# Tuning a nanobody against a fungal glutaredoxin domain

The target was a glutaredoxin domain-containing protein from Wallemia ichthyophaga: MSEAESFIDSMLSHHLIAVVVYSSIPACQAVLDNISLLQIRSKDLVILDLDEFDGEEATELRQYLYKITHRYDMPFVFFRGTDIPSVYGVDKGDFYFSELQQQLYRNGRQ

The starting binder was a nanobody of 125 residues: QVQLVESGGGSVQAGGSLRLSCAASGYADLDRTMGWFRQAPGKEREGVAALRTGSGKTYYADSVKGRFTVSLDNAKNTVYLQMNSLKPEDTALYYCAASESPYLRSVAGFKPRYWGQGTQVTVSA

The two are predicted to dock like this:
Amino acid sequence: MSEAESFIDSMLSHHLIAVVVYSSIPACQAVLDNISLLQIRSKDLVILDLDEFDGEEATELRQYLYKITHRYDMPFVFFRGTDIPSVYGVDKGDFYFSELQQQLYRNGRQ
Amino acid sequence: QVQLVESGGGSVQAGGSLRLSCAASGYADLDRTMGWFRQAPGKEREGVAALRTGSGKTYYADSVKGRFTVSLDNAKNTVYLQMNSLKPEDTALYYCAASESPYLRSVAGFKPRYWGQGTQVTVSA
């Protein structure tokens, strides 16, 4: 298991919500802005910004994300280690964030 | 708002030591990365040393291994760079930097999101 694979597994297992983005992409920044409105406790939220790594490292991380989700689309949002389809979030933001807000409400983590 | 404020720069003769400090505010206290970069005149900025705030694992550029030590004081939210056996080639503007991401493999190619204003280190022969 590579260092990238081990990191992703640990990140997903230790955080209620994990978000993977390229912050330079406007659609990703829009999701980050919406996530900030949910006021999630810092211990429950992790953000992995692939713009903080060179192309080879970012590709290794993305390849593992593809292996476990079968998606390359950015951004990724995971709830309790389960991939929530971010495609709806980009084009249908209200629906996507309504679902995430409802999950947070049910778990008392809002 | 993340703010990084460096201090401790100055002039020293070769073989000397300096200790840089970087006080962080507005930076989340969870498992992330803080570190030091430097830029000499006419050169690209390069990573020097970093640590992961959660685990304490440290990372160094080959050119400074054994001479520089990065450390964290969690109580003061301050990262330090102890620079020993300084050489003229260490002369540069030193920046404190911090990431959004909790991942780091090496300082090479690392592009942290948050940056301080820099503190000058000058090492004379």

The site was an acidic surface beside a hydrophobic patch. The nanobody's CDR3 loop met target Asp49, Glu52, Asp54, Glu57 and Glu60, along with the nonpolar Phe7, Val46, Ile47, Leu48, Phe53 and Leu61. Its CDR1 loop reached target Ser42. Residues are numbered sequentially along each chain, without an antibody numbering scheme.

All structures and binding effects here were computed, and none was measured. Each mutant was built on the best design so far, called the reference, and its replacements were kept only if it did better.

Mutant 1. S106N replaced a CDR3 serine that had no lasting contact with the target. The variant was predicted to bind less strongly than the reference. Asn106 found no steady partner either, so the contacts did not explain the loss.

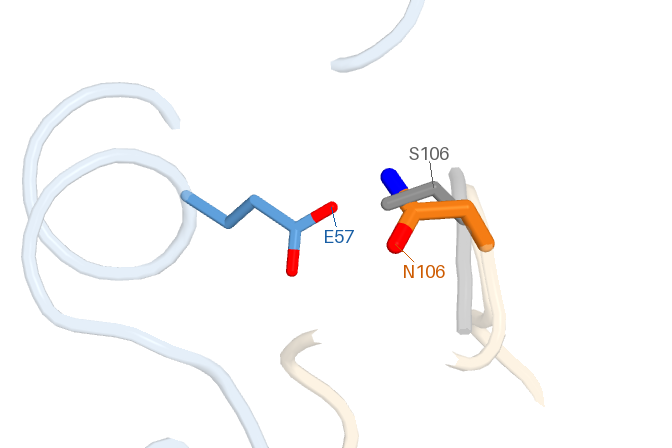
S106N near target Glu57, with the old side chain in gray, the new one in orange and the target in blue. The close-ups each come from a single predicted structure, whose polar contacts are dashed; the text goes by what most predictions agree on, which may be fewer bonds.

Mutant 2. S101T added a methyl group to a CDR3 serine that lay against target Leu48 and Phe53 and hydrogen-bonded to Glu52 and the backbone of Asp49. Judged against the reference, it greatly diminished predicted binding. No reliable bound arrangement emerged. The serine probably filled a space too tight for a branched side chain.

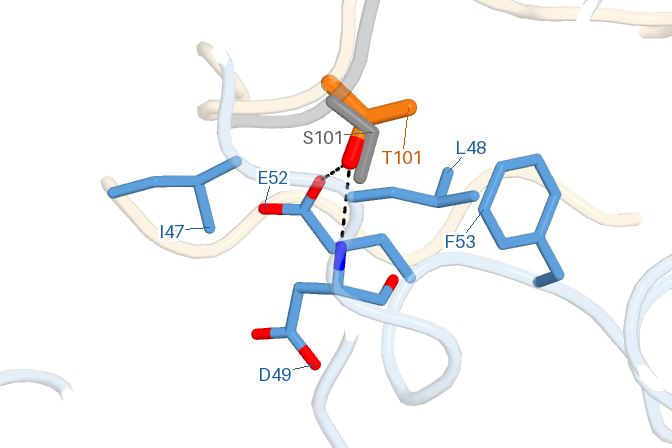
S101T among target Ile47, Leu48, Asp49, Glu52 and Phe53.

Mutant 3. L104I moved the branch point of a CDR3 leucine that only grazed target Glu3. The variant's modelled grip was looser than before. Ile104 grazed the same residue, leaving the contacts uninformative, though branching nearer the backbone may have suited the loop less well.

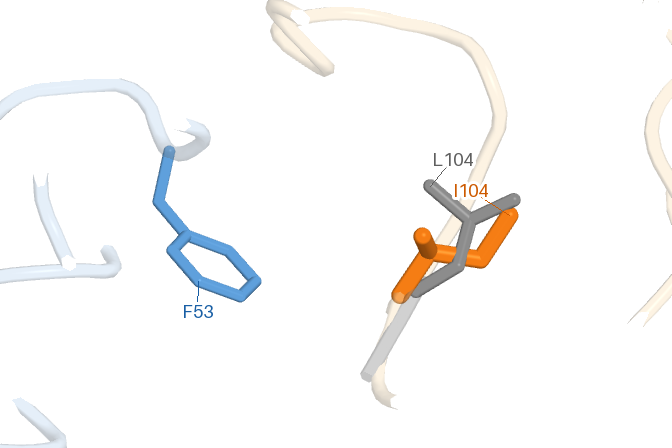
L104I shown with target Phe53.

Mutant 4. T33V swapped a hydroxyl for a methyl at a CDR1 position with no steady target contact. This variant was a stronger predicted binder and became the reference. Val33 did not engage the target either, and binder Tyr103 lost its contact with target Ala4. Neither observation explained the gain, which may have come from better packing within the nanobody.

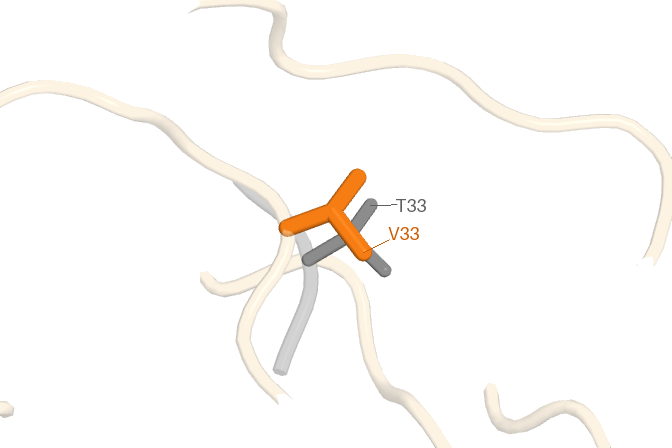
T33V, with no target residue close enough to be drawn.

Mutant 5. E100F and R105D changed CDR3 together. Binder Glu100 had rested on target Ile47 and bonded through its backbone to Glu52, while binder Arg105 had lain along target Glu57 and formed a salt bridge with Glu60. In the model, the variant seemed to bind far less strongly than the reference. It could not be placed with confidence. An aspartate facing glutamates was a likely source of repulsion, but the bulky phenylalanine could also have been responsible.

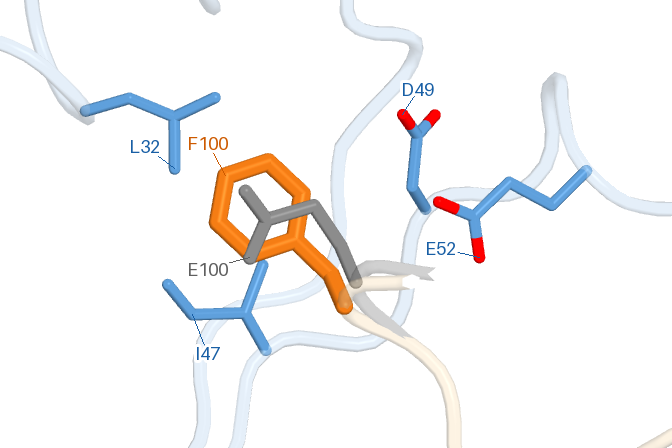
E100F with target Leu32, Ile47, Asp49 and Glu52.

Mutant 6. S99K and R113N also came together in CDR3. Binder Ser99 had just brushed target Glu52, whereas binder Arg113 had a salt bridge to target Asp49, a hydrogen bond to Ser23 and a backbone hydrogen bond to Glu52. Relative to the reference, the pair conferred much poorer computed binding. No dependable complex was found. Asparagine lacks arginine's reach and charge, and lysine may have crowded position 99, but the two effects could not be separated.

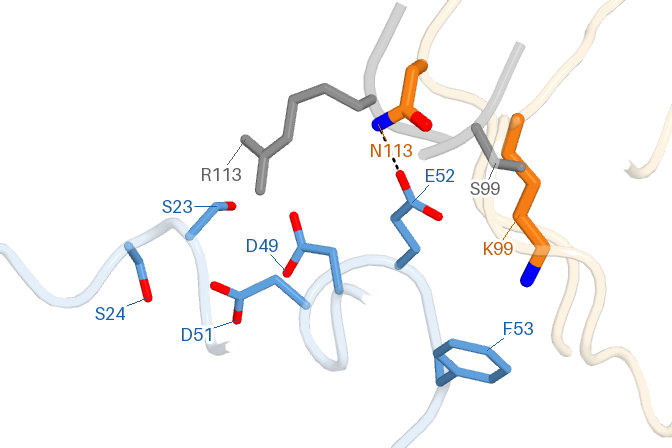
R113N and S99K with target Ser23, Asp49, Glu52 and their neighbours.

Mutant 7. F110N put a small amide in place of a CDR3 phenylalanine that made only glancing contact with target Glu52. The predicted grip was far looser than before, and the binding position became uncertain. Since the ring contributed so little direct contact, it may have been supporting the fold of CDR3.

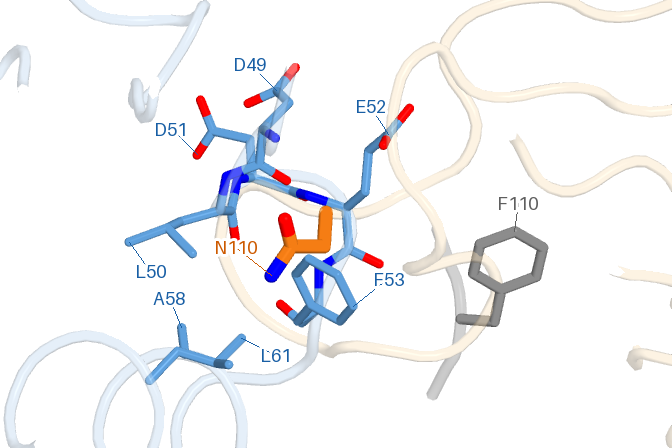
F110N laid onto the earlier design's pose, near target Asp51, Glu52 and Phe53.

Mutant 8. D29T replaced a CDR1 aspartate that had no stable partner on the target. The variant was a stronger binder by computation and became the reference, now carrying T33V and D29T. Thr29 settled against target Leu45, Val46 and Ile47, a nonpolar stretch that plausibly suited a neutral, methyl-bearing side chain better than a carboxylate. Binder Leu30 gained a backbone hydrogen bond with target Ser42 and contact with Lys43, and binder Asp31 bonded to target His15. In exchange, backbone hydrogen bonds were lost from binder Gly109 to target Asp54, and from binder Lys111 and Arg113 to target Glu52.

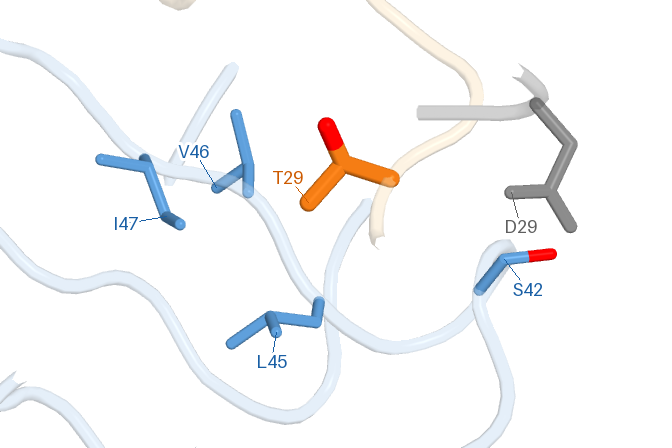
D29T beside target Ser42, Leu45, Val46 and Ile47, with the old binder laid onto the new pose.

Mutant 9. E100P and Y103K altered CDR3. Binder Glu100 had touched target Ile47 and made a backbone hydrogen bond to Glu52, and binder Tyr103 had nestled among target Glu3, Ala4, Phe7, Phe53 and Leu61. The prediction suggested far weaker binding than the reference, with no trustworthy pose. Proline restricts the backbone and has no amide hydrogen to donate, while lysine lacks tyrosine's flat packing surface. Either replacement, or both, could have done the damage.

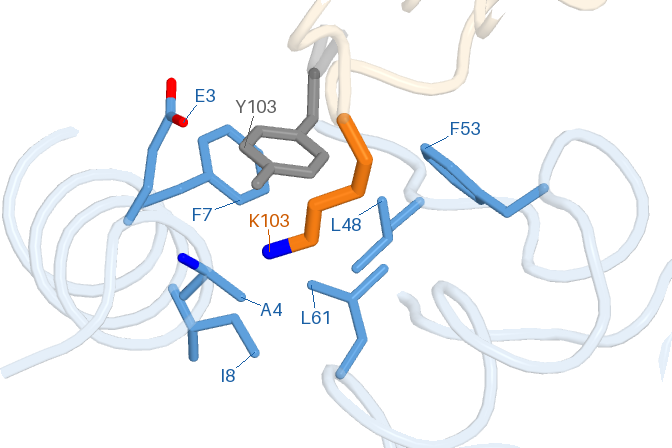
Y103K laid onto the earlier design's pose, among target Glu3, Ala4, Phe7, Phe53 and Leu61.

Mutant 10. S99Y put an aromatic ring at the CDR3 serine that brushed target Glu52. Compared with the reference, it sharply reduced expected binding. The model gave no convincing complex, perhaps because the loop had no room for a large side chain there.

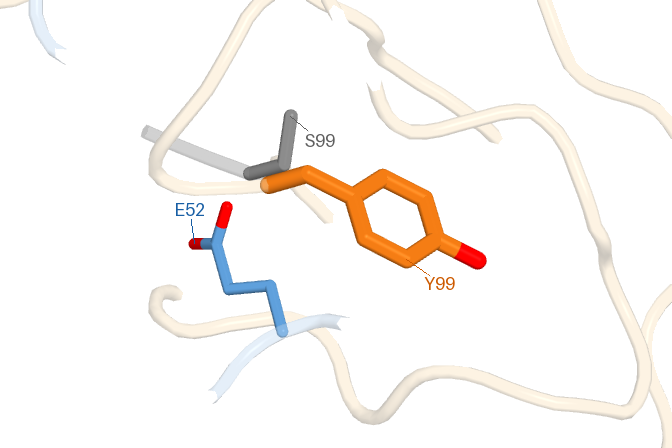
S99Y laid onto the earlier design's pose, beside target Glu52.

Mutant 11. D31S shortened and neutralized the CDR1 aspartate that hydrogen-bonded to target His15. The computed grip was much looser than before. Ser31 held no steady contact, binder Thr29 left target Leu45 and Ile47, and binder Leu30 lost its backbone bond with target Ser42. The backbone bonds of binder Gly109 and Lys111 returned but did not compensate. Asp31 had probably helped hold CDR1 against the target in this reference.

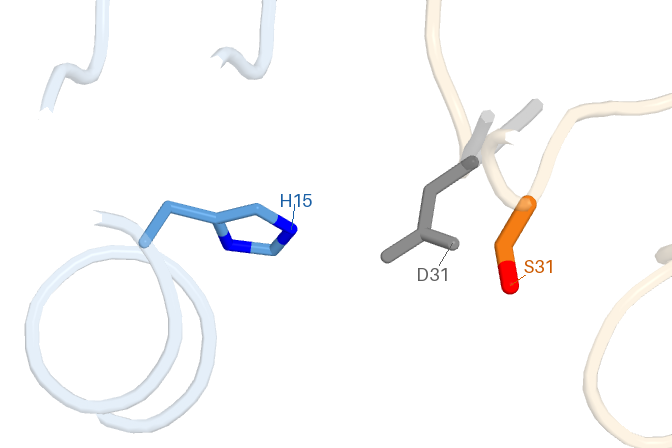
D31S beside target His15.

Mutant 12. S99F replaced the CDR3 serine at the edge of target Glu52 with phenylalanine. This variant was a far weaker predicted binder than the reference. Phe99 pressed against that glutamate, and binder Lys111 and Arg113 regained backbone bonds to it. However, binder Thr29 lost target Leu45 and Ile47, and binder Leu30 lost its bond with target Ser42. As with tyrosine, and possibly lysine, extra bulk at position 99 seemed to disturb the wider fit.

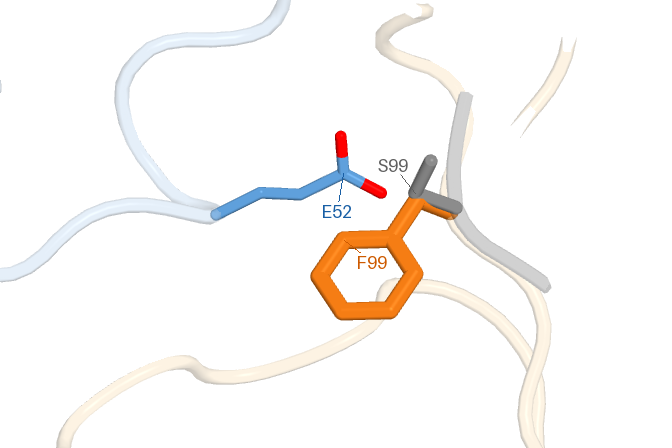
S99F beside target Glu52.

Mutant 13. Y103N exchanged the CDR3 tyrosine lying among target Glu3, Ala4, Phe7, Phe53 and Leu61 for asparagine. By computation, the variant appeared to bind far less strongly than the reference. Its placement on the target was unresolved. A short polar side chain was probably unable to cover this largely hydrophobic patch.

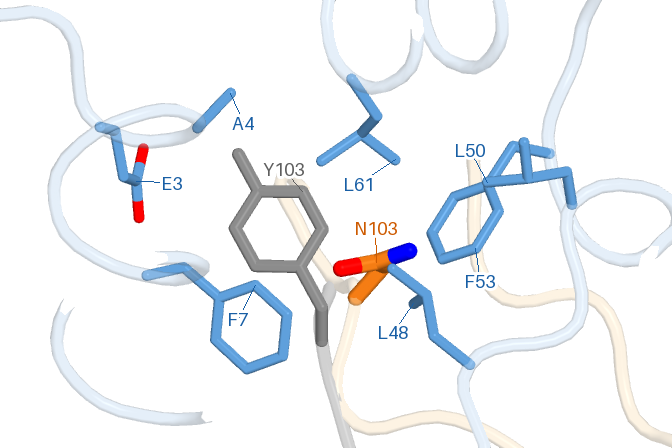
Y103N laid onto the earlier design's pose, among target Glu3, Ala4, Phe7, Phe53 and Leu61.

Mutant 14. L30I reshaped the CDR1 leucine that leaned on target Ser42 and Lys43 and shared a backbone hydrogen bond with Ser42. Judged against the reference, it diminished modelled binding. Ile30 still touched both residues but lost the hydrogen bond, and binder Thr29 slipped off target Leu45 and Ile47. Binder Gly109, Lys111 and Arg113 recovered their backbone bonds, suggesting a shift toward CDR3 that cost more at CDR1 than it returned.

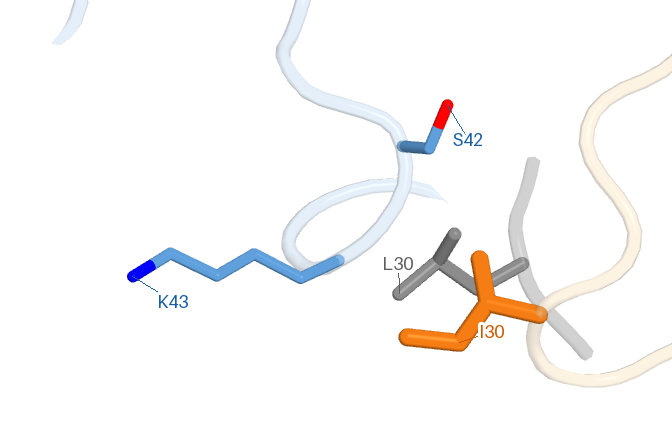
L30I with target Ser42 and Lys43.

Mutant 15. A28M and S101A changed both loops. In CDR1, Ala28 had skimmed target Ser42 and Leu45. In CDR3, Ser101 had touched target Leu48 and Phe53 and bonded to Asp49 and Glu52. The variant's expected hold was far looser than before. Met28 only skimmed target Ser42. Ala101 kept its backbone bond to target Glu52 and lay against Glu52 and Phe53, but the side-chain hydrogen bonds and the Leu48 contact were gone. The missing hydroxyl was a plausible cause, although neither replacement was tested alone.

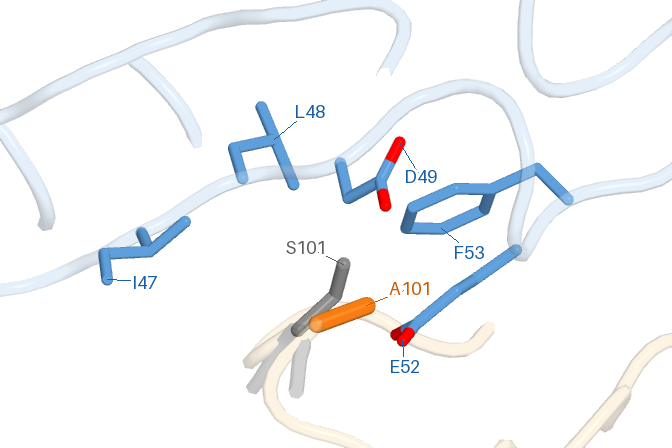
S101A among target Ile47, Leu48, Asp49, Glu52 and Phe53.

Mutant 16. L30Q put a polar side chain in place of the CDR1 leucine that rested on target Ser42 and Lys43. The variant was modelled as a weaker binder than the reference. Gln30 hardly reached either residue and lost the backbone bond, while binder Thr29 again left target Leu45 and Ile47. Binder Lys111 and Arg113 regained backbone bonds to target Glu52. Leucine's shape apparently seated CDR1 better in this setting.

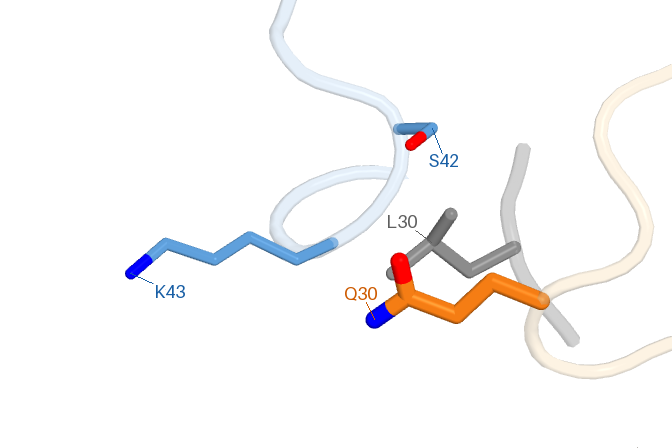
L30Q with target Ser42 and Lys43.

Mutant 17. L30V and Y103R replaced the CDR1 leucine on target Ser42 and Lys43 and the CDR3 tyrosine on target Glu3, Ala4, Phe7, Phe53 and Leu61. The variant was predicted to bind more strongly than the reference, and both replacements were kept. Arg103 still covered target Phe7, Phe53 and Leu61 and added salt bridges to Glu3 and Glu57. Binder Arg105 also paired with target Glu3, binder Arg113 bonded to target Gln29, and binder Lys111 regained its backbone bond with target Glu52. CDR1 loosened: Val30 only grazed target Ser42, Thr29 left target Leu45 and Ile47, and Asp31 lost target His15. Arginine's long stem and flat, charged tip plausibly suited a hydrophobic patch with an acidic rim, though its effect was not isolated from that of L30V.

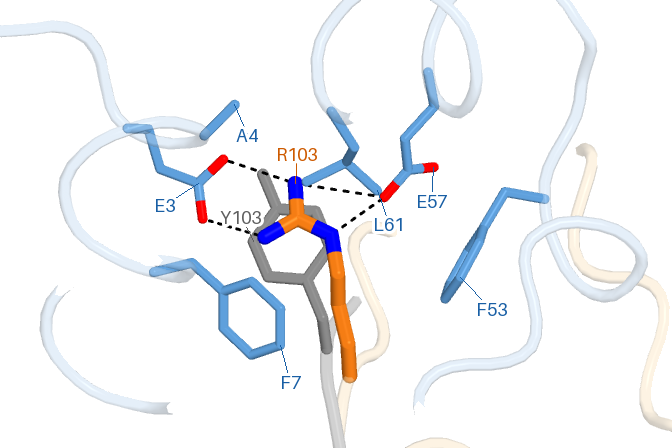
Y103R among target Glu3, Ala4, Phe7, Phe53, Glu57 and Leu61.

The best design was mutant 17, which carried D29T, L30V, T33V and Y103R. Its interface was modelled with confidence, and its predicted binding was far better than that of the starting nanobody.

Its sequence was: QVQLVESGGGSVQAGGSLRLSCAASGYATVDRVMGWFRQAPGKEREGVAALRTGSGKTYYADSVKGRFTVSLDNAKNTVYLQMNSLKPEDTALYYCAASESPRLRSVAGFKPRYWGQGTQVTVSA

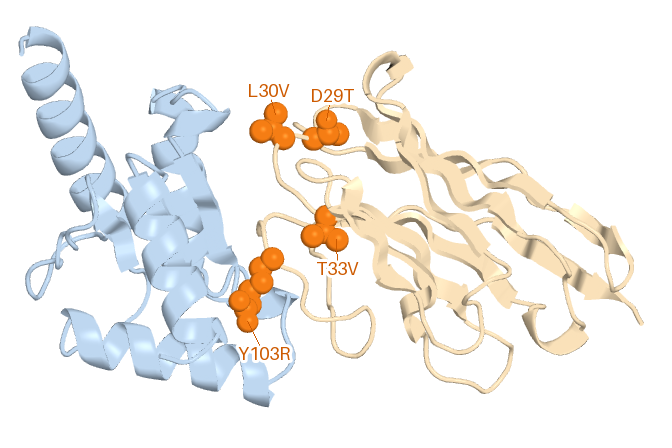
The final complex, with the target in pale blue, the binder in pale orange and the side chains changed by D29T, L30V, T33V and Y103R as orange spheres.

The predictions favored a binder whose CDR3 carried the interface, with positive charge facing the target's acids. Binder Arg105 paired with target Glu3, Glu57 and Glu60, and binder Arg113 with target Asp49. Position 101 was best served by serine's small, unbranched hydroxyl side chain. Position 103 called for enough surface to cover target Phe7, Phe53 and Leu61, which tyrosine and arginine both supplied, with arginine also pairing with nearby glutamates. Backbone hydrogen bonds to target Glu52 and Asp54 completed the fit.

In the binder's CDR1, the predictions favored threonine over aspartate at 29 and valine over threonine at 33. Leu30 and Asp31 beat their single replacements, and Val30 succeeded only in company with Arg103. The changes to avoid were bulk at 99, branching at 101, isoleucine at 104, and asparagine at 103, 106 or 110. Paired replacements that removed Glu100, Ser101, Arg105 or Arg113 also fared badly, so the predictions favored keeping those binder residues.